Side-chain replacements in a minibinder directed at a YCII-related protein

The target was a YCII-related domain-containing protein from Actinacidiphila bryophytorum, possibly a single domain of it. The binding site comprised a β-sheet face and its adjoining loops. The starting binder had 70 residues and approached this site mainly through three strands and nearby loops. All structures, and every judgment of whether binding rose, fell or held, came from computation rather than measurement.

Target sequence: MYLVHVHLRHREGALLPIQAPSWIVDAARQADSVEHVVVHRPASATPVLGVYLLADRLEDAEQRAADLCRHVLYARPELSGWGVTDAQVPLLRFGLDG

Starting binder: SKILFAENNEDIYEAAKDGDADEVFALIEAEYGGENMSVEIVELDGIEYYDVLAYDEEDETFSFFIFEKN

The predicted pose of the binder on its target:
């Protein structure tokens, strides 16, 4: 299982709608192999999605998480202007093998 | 294992290893500011974990911490 951090940005710098986390989580959890999705909204940075998914390879995990998040964003007119800027498995230090 | 993942911060790591979530959050708030900390809960294989993301405004970098919720 992989954790992928998917970074989001609005082309005009808008903030995520208050309802966006629930829309994103509900839609992303419908995808096969997705175990969990969390939405991080630190005040001074752009949003980061934490996608926990099953994949055979790191590069496949990153690509599938990015594609999933793009699909979720594009499915809602309320999320117009939002895009994926990066998707990466974060560097691991301890306790996570796999 | 109570810790899935922690960044290189010895005080935060030791607090997470001890399962002291309140201390972890206090240390992150002191380092990054409370508004730049995001805490979520995930369940993996029947075990709940804290999934914590912190943003460092000065470095423009993220740190993250994942540890078992007791």
């Amino acid at each position: 299982m992989y954790l992928v951090h998917v970074h989001l940005r609005h082309r005009e710098g808008a903030l995520l709608p208050i309802q966006a986390p629930s829309w994103i989580v509900d839609a992303a959890r419908q995808a096969d192999s997705v175990e969990h999705v969390v939405v991080h909204r630190p005040a001074s940075a752009t949003p980061v999605l934490g996608v926990y998914l099953l994949a055979d390879r790191l590069e496949d995990a990153e690509q599938r998480a990015a594609d999933l998040c793009r699909h979720v964003l594009y499915a809602r007119p309320e999320l117009s202007g939002w895009g994926v800027t990066d998707a990466q498995v974060p560097l691991l230090r301890f306790g996570l093998d796999g | 294992s109570k810790i899935l993942f922690a960044e290189n911060n010895e005080d935060i790591y030791e607090a997470a290893k001890d399962g002291d979530a309140d201390e972890v959050f206090a240390l992150i708030e002191a380092e990054y500011g409370g508004e730049n900390m995001s805490v979520e809960i995930v369940e993996l294989d029947g075990i709940e974990y804290y999934d914590v993301l912190a943003y460092d405004e000065e470095d423009e970098t993220f740190s993250f911490f994942i540890f078992e919720k007791n």

Each mutant was compared with the parent sequence, meaning the best design at that point. Residues belong to the binder unless assigned to the target.

(1) The replacements were E7K, N36T, V42A and E43D. Loop residue Asn36 had hydrogen-bonded to target Ser44, and strand residue Val42 had rested against target His36 and Tyr52; Glu7 and Glu43 made only glancing contacts. The mutant was predicted to grip more loosely than the parent sequence. Ala42 kept its partners and Asp43 gained a backbone hydrogen bond to target His36, but Thr36 lost the bonds to target Ser44, a plausible cost.

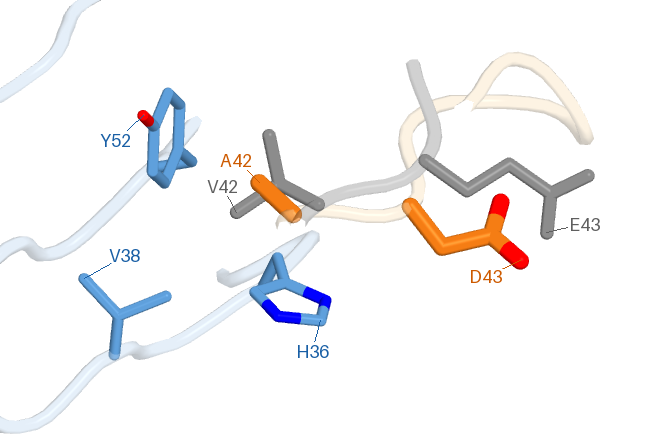
V42A and E43D beside target His36, Val38 and Tyr52, with old side chains gray, new ones orange and target residues blue. Here and below, any dashes link polar atoms that lie close in one sampled model; some don't hold up in repeat predictions, and the text doesn't count them.

(2) N36M, V42I and L44V were combined. Asn36 had bonded to target Ser44, Val42 had touched target His36 and Tyr52, and Leu44 had touched target Met1 and Tyr52. In the model, this looked like a large step backward. Met36 lay against target Ala43 and Ser44 without hydrogen bonding, Ile42 lost target His36, and the shorter Val44 lost target Tyr52. Polar and packing losses may both have contributed.

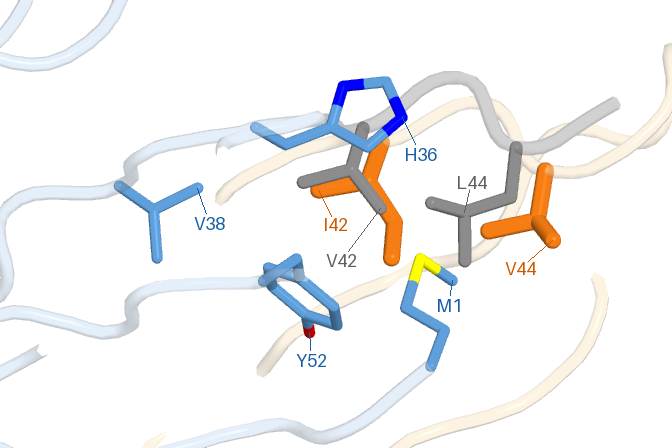
V42I and L44V with target Met1, His36, Val38 and Tyr52.

(3) E40R, V42A and F62Q altered strand residues. Glu40 had contacted target Val38 and His40, Val42 target His36 and Tyr52, and Phe62 target His7, Ala45 and Val48. Predicted binding deteriorated sharply, and no reliable complex emerged. Removing nonpolar surface at positions 42 and 62 may have undermined packing, although the charge reversal could also have mattered.

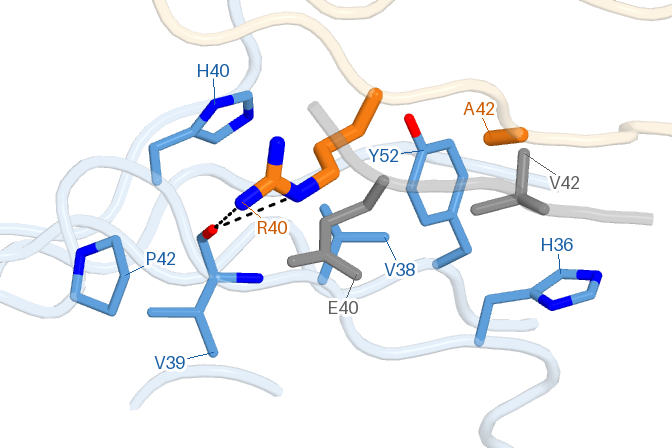
E40R and V42A near target His36, Val38, His40 and Tyr52.

(4) This mutant carried F5H, E40H and D45N. Loop residue Phe5 had lain along target Leu91, Leu92 and Arg93, and Glu40 against target Val38 and His40; Asp45 had no stable partner. The computed verdict was an improved binder, which became the parent sequence. His5 retained only target Leu91. His40 packed against target Val38 and hydrogen-bonded to the backbone of target Val39, while Asn36 gained a bond to the backbone of target Ala43. These bonds may explain the gain, though no replacement was tested alone.

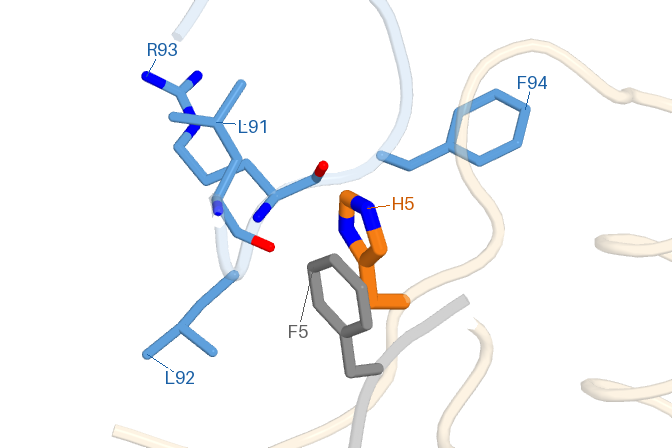
F5H beside target Leu91, Leu92, Arg93 and Phe94.

(5) S1A, E35R, D51S and E57Y were introduced together. Ser1 had no lasting contact, and Glu35 shared a backbone hydrogen bond with target Ala43. Asp51, on the second strand, had bonded to target His40 and Tyr52, and Glu57 to target Ser44. Binding dropped steeply, according to the model, which could not place the binder with confidence. Serine was possibly too short to replace the carboxylate at position 51, and Glu57's carboxylate was also gone.

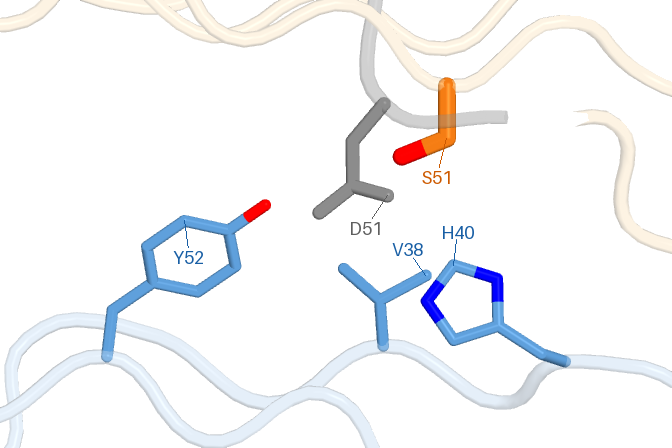
D51S with target Val38, His40 and Tyr52.

(6) L53S, Y55F and F64R changed the second and third strands. Leu53 had packed against target His40 and Val48, Tyr55 against target Pro42, Ser44 and Ala45, and Phe64 against target Leu3, His5 and Pro90. These replacements seemed to leave predicted affinity far lower, with no dependable pose. A small polar group and a charged one were probably poor substitutes for two hydrophobic side chains.

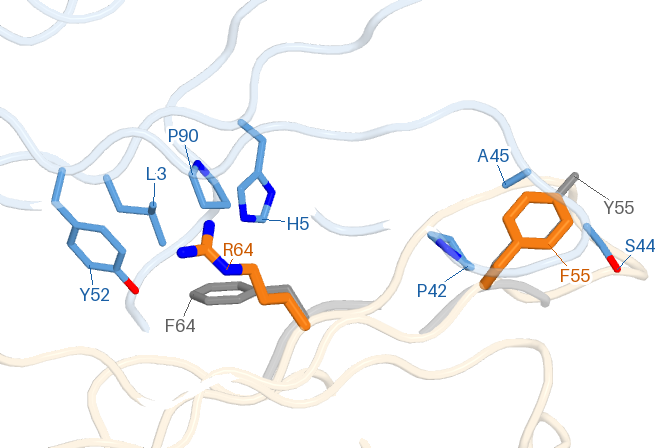
F64R and Y55F, overlaid on the parent pose, with target Leu3, His5, Pro42, Ser44 and Pro90.

(7) The replacements were H5Y, S38D, D51S and F64L. His5 had touched target Leu91, and Phe64 target Leu3, His5 and Pro90. Ser38 and Asp51 had both hydrogen-bonded to target His40, and Asp51 also to target Tyr52. The mutant was expected to hold the target much more loosely, and its position was unresolved. Altering both polar partners of one histidine was a possible cause.

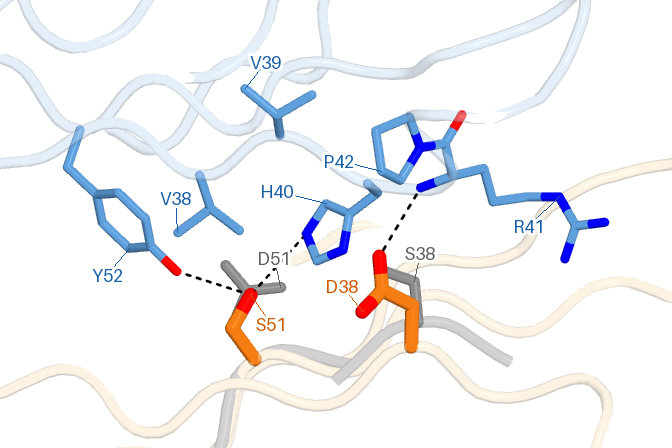
S38D and D51S near target Val38, His40 and Tyr52.

(8) E35L, D51A and F64I were combined. Glu35 had bonded to the backbone of target Ala43, Asp51 to target His40 and Tyr52, and Phe64 had covered target Leu3, His5 and Pro90. Computationally, this was a major setback that yielded no trustworthy complex. The alanine side chain cannot hydrogen-bond, so suspicion again fell on position 51, although the β-branched Ile64 may also have fitted poorly.

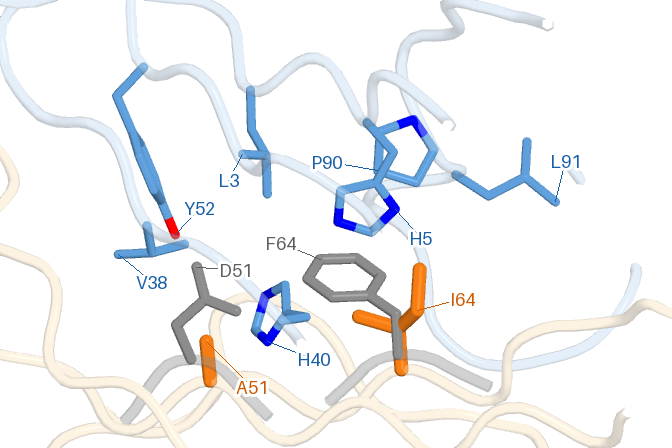
F64I and D51A, overlaid on the parent pose, with target Leu3, His5, His40, Tyr52 and Pro90.

(9) This mutant carried Y13I, E35V, N36Q and H40L. Helix residue Tyr13 had no persistent contact in the parent sequence. Glu35 and Asn36 had bonded to the target's Ala43–Ser44 loop, and His40 to the backbone of target Val39. Modelled binding worsened greatly. The binder shifted, and Ile13 reached target Leu92, but the hydrogen bonds from positions 35, 36 and 40 disappeared. New nonpolar contacts apparently could not compensate.

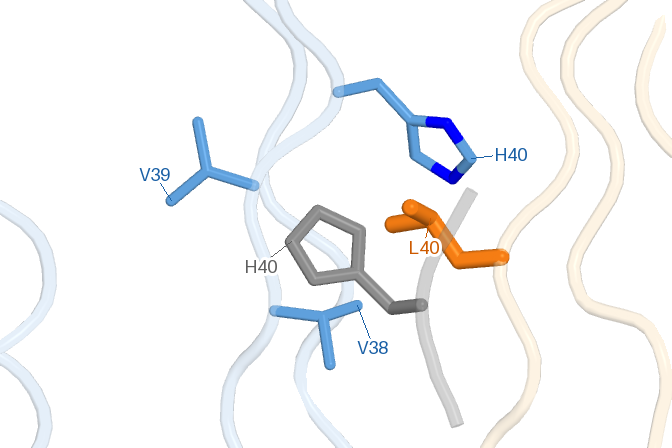
H40L beside target Val38, Val39 and His40.

(10) A6I, E35R and L53V were introduced. Ala6 had no stable partner, Glu35 had its backbone bond to target Ala43, and Leu53 touched target His40 and Val48. The prediction was an impaired binder. Ile6 brushed target Arg93 and Phe94, and Arg35 preserved the backbone bond. Val53 no longer reached target Val48, suggesting that the shorter side chain left a gap.

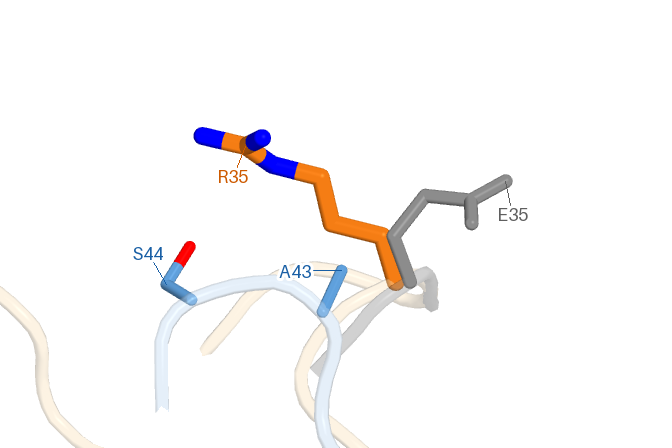
E35R with target Ala43 and Ser44.

(11) The replacements were E7G, I12V, S63A and F64L. Only Phe64 had steadily contacted the target, at its Leu3, His5 and Pro90. Binding rose in the model, and this mutant became the parent sequence. Leu64 kept target His5 and Pro90, and Leu53 gained target His5, while Asp51 lost its bond to target His40 but kept that to target Tyr52. The smaller leucine may have let the sheets settle together, though the other replacements could have acted through the fold. F64L was thus unlikely to explain mutant 7 by itself.

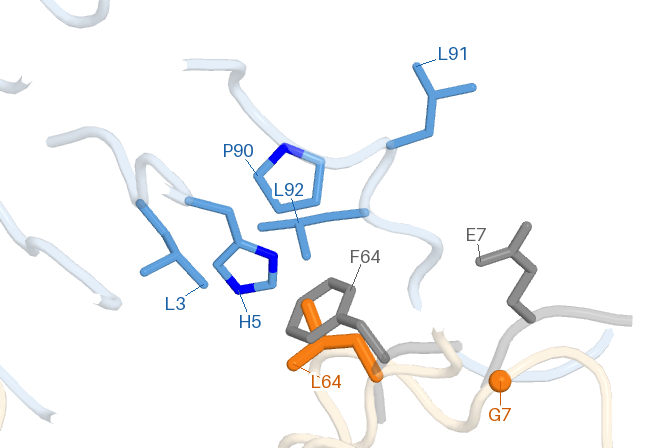
F64L and E7G near target Leu3, His5, Pro90 and Leu91.

(12) E35A, I41L, E43S and D51S were combined. Glu35 and Glu43 had made backbone hydrogen bonds to target Ala43 and His36, respectively; Asp51 had bonded to target Tyr52, and Ile41 had no regular partner. Expected affinity appeared much lower, and no convincing pose was found. Backbone bonds can survive a side-chain change, making the loss of Asp51 the likelier cause.

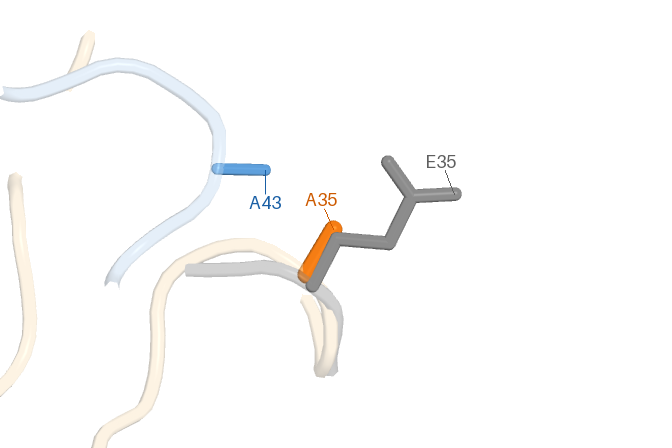
E35A, overlaid on the parent pose, beside target Ala43.

(13) This mutant carried H5Q, E10H, Y13W and E35R. His5 had touched target Leu91, and Glu35 had bonded to target Ala43; the two helix residues lacked steady contacts. It was predicted to grip about as tightly as the parent sequence, which was retained. Gln5 only grazed target Leu91, the helix replacements found no partners, and Asp51 regained its bond to target His40. Arg35 again kept the backbone bond, suggesting that E35R alone had not caused the earlier declines.

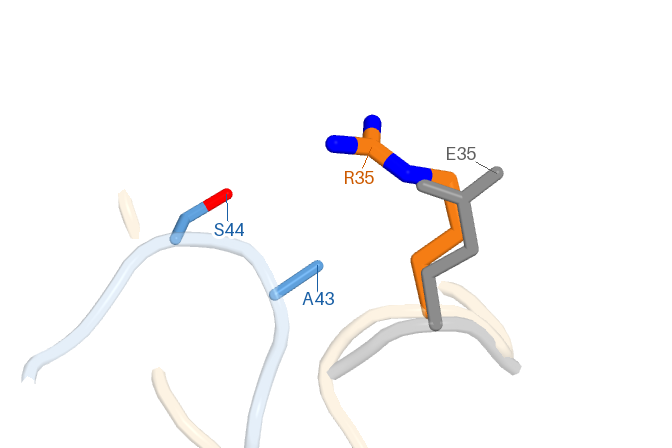
E35R next to target Ala43 and Ser44.

(14) H5Y, L53M and I66L were introduced. His5 had contacted target Leu91, Leu53 had packed against target His5, His40 and Val48, and Ile66 had skimmed target Leu3 and Tyr52. The modelled result was a step backward. Tyr5 hydrogen-bonded to the backbone of target Pro90 and touched target Leu92 and Arg93, while Met53 and Leu66 kept the old partners. Several residues gained contact with target Phe94, though Leu4 lost it and Ser38 stopped packing against target His40. The contacts offered no clear explanation.

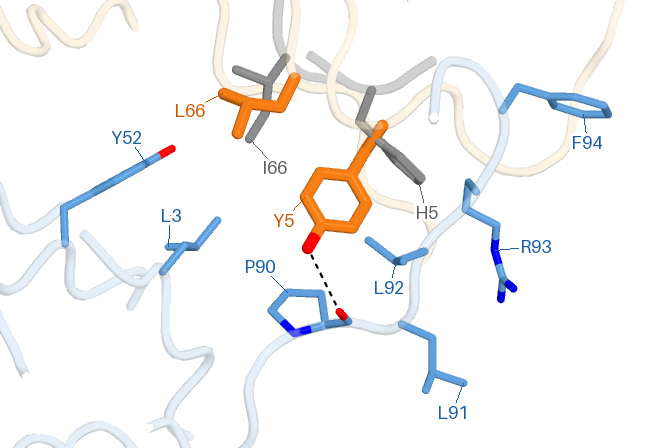
H5Y and I66L with target Leu3, Tyr52, Pro90, Leu92 and Arg93.

(15) The replacements were N36Y, V42L and E43R. Asn36 had bonded to target Ala43 and Ser44, Val42 had packed against target His36 and Tyr52, and Glu43 had a backbone bond to target His36. Computed binding deteriorated severely, leaving no credible complex. Tyrosine probably could not reproduce the short-range bonds of asparagine, and leucine may have fitted position 42 poorly.

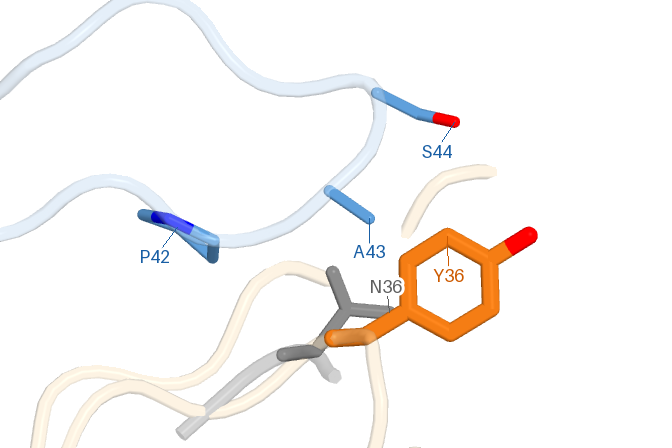
N36Y beside target Pro42, Ala43 and Ser44.

(16) N9R, V42S and I66V were combined. Asn9 had no lasting contact, Ile66 lightly touched target Leu3 and Tyr52, and Val42 sat against target His36 and Tyr52. The predicted verdict was a badly impaired binder with no well-defined pose. Serine offers less packing surface and favors strands less than valine, so V42S was the most plausible cause.

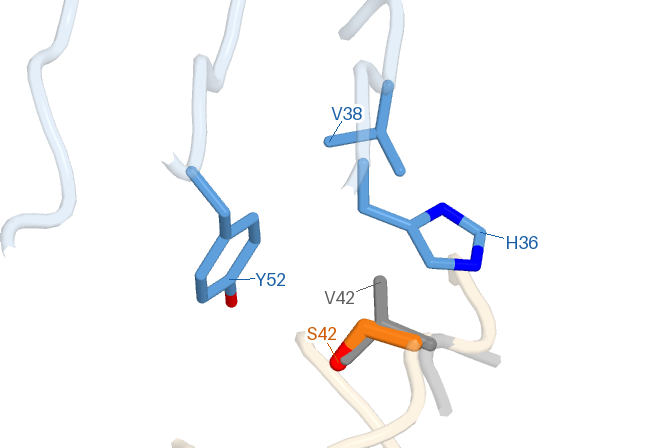
V42S, overlaid on the parent pose, with target His36, Val38 and Tyr52.

(17) This mutant carried N8A, Y13E, E35N and L53V. Asn8 and Tyr13 lacked steady partners, Glu35 bonded to target Ala43, and Leu53 contacted target His5, His40 and Val48. Binding fell, by the model's estimate. Asn35 maintained the backbone bond, but Val53 retained only target His40. As in mutant 10, valine seemed too short.

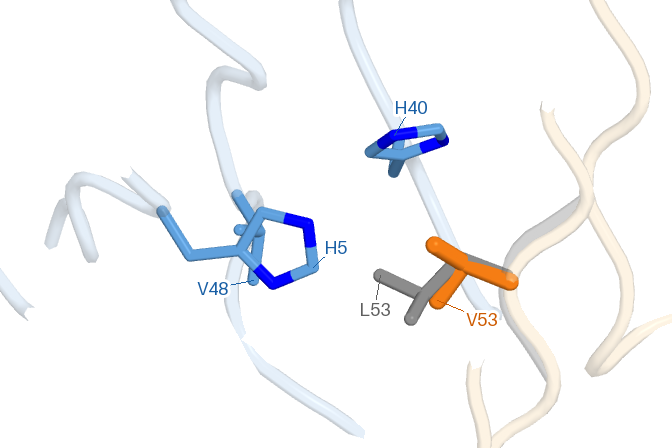
L53V with target His5, His40 and Val48.

(18) L4I, I41V and L44F were introduced. Leu4 had touched target Phe94, Leu44 had touched target Met1 and Tyr52, and Ile41 had no stable contact. Predicted affinity seemed to stay where it was, and the parent sequence was kept. Phe44 added contacts with target His36 and Phe94, whereas Ile4 left target Phe94 and merely brushed target Leu96. Gains and losses may have cancelled.

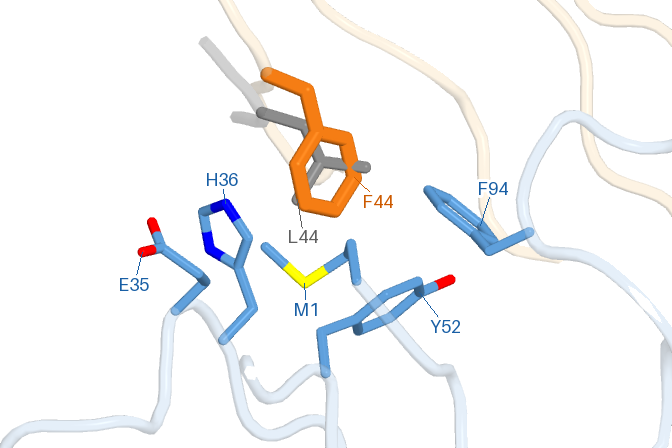
L44F among target Met1, Glu35, His36, Tyr52 and Phe94.

The best design was mutant 11, which carried F5H, E7G, I12V, E40H, D45N, S63A and F64L. Its interface was modelled with confidence, and it was predicted to bind better than the starting design.

Final binder: SKILHAGNNEDVYEAAKDGDADEVFALIEAEYGGENMSVHIVELNGIEYYDVLAYDEEDETFALFIFEKN

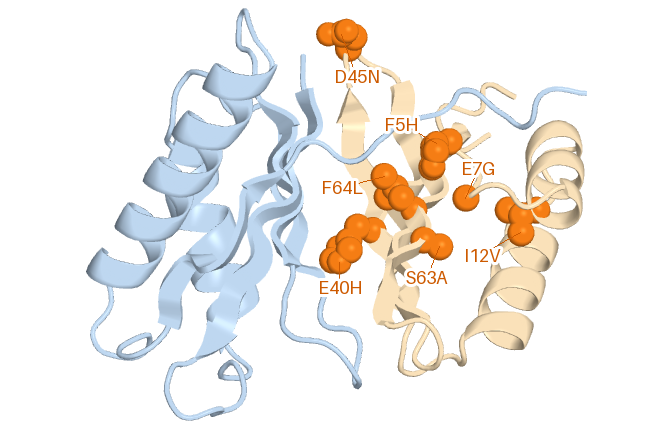
The final complex, with the target pale blue, the binder pale orange and side chains differing from the start shown as orange spheres.

The predictions favored a hydrophobic sheet face combined with short hydrogen-bonding side chains, although no replacement was isolated. Packing was best served by Val42 against target His36 and Tyr52, Leu53 against target His5, His40 and Val48, and Leu64 against target His5 and Pro90. Tyr55 and Phe62 covered the target's Pro42–Val48 stretch, and position 44 accepted leucine or phenylalanine beside target Met1 and Tyr52. The favored polar residues were Asp51 for target Tyr52, Asn36 for target Ala43 and Ser44, Ser38 for target His40, and His40 for the backbone of target Val39. Position 35 bonded through its backbone and tolerated arginine.

The predictions argued against replacing Asn36, Val42, Asp51 or Leu53, since every mutant that did so fared worse, and against putting polar or charged groups at the hydrophobic positions. Extra contacts with the target's C-terminal loop did not by themselves bring a predicted gain.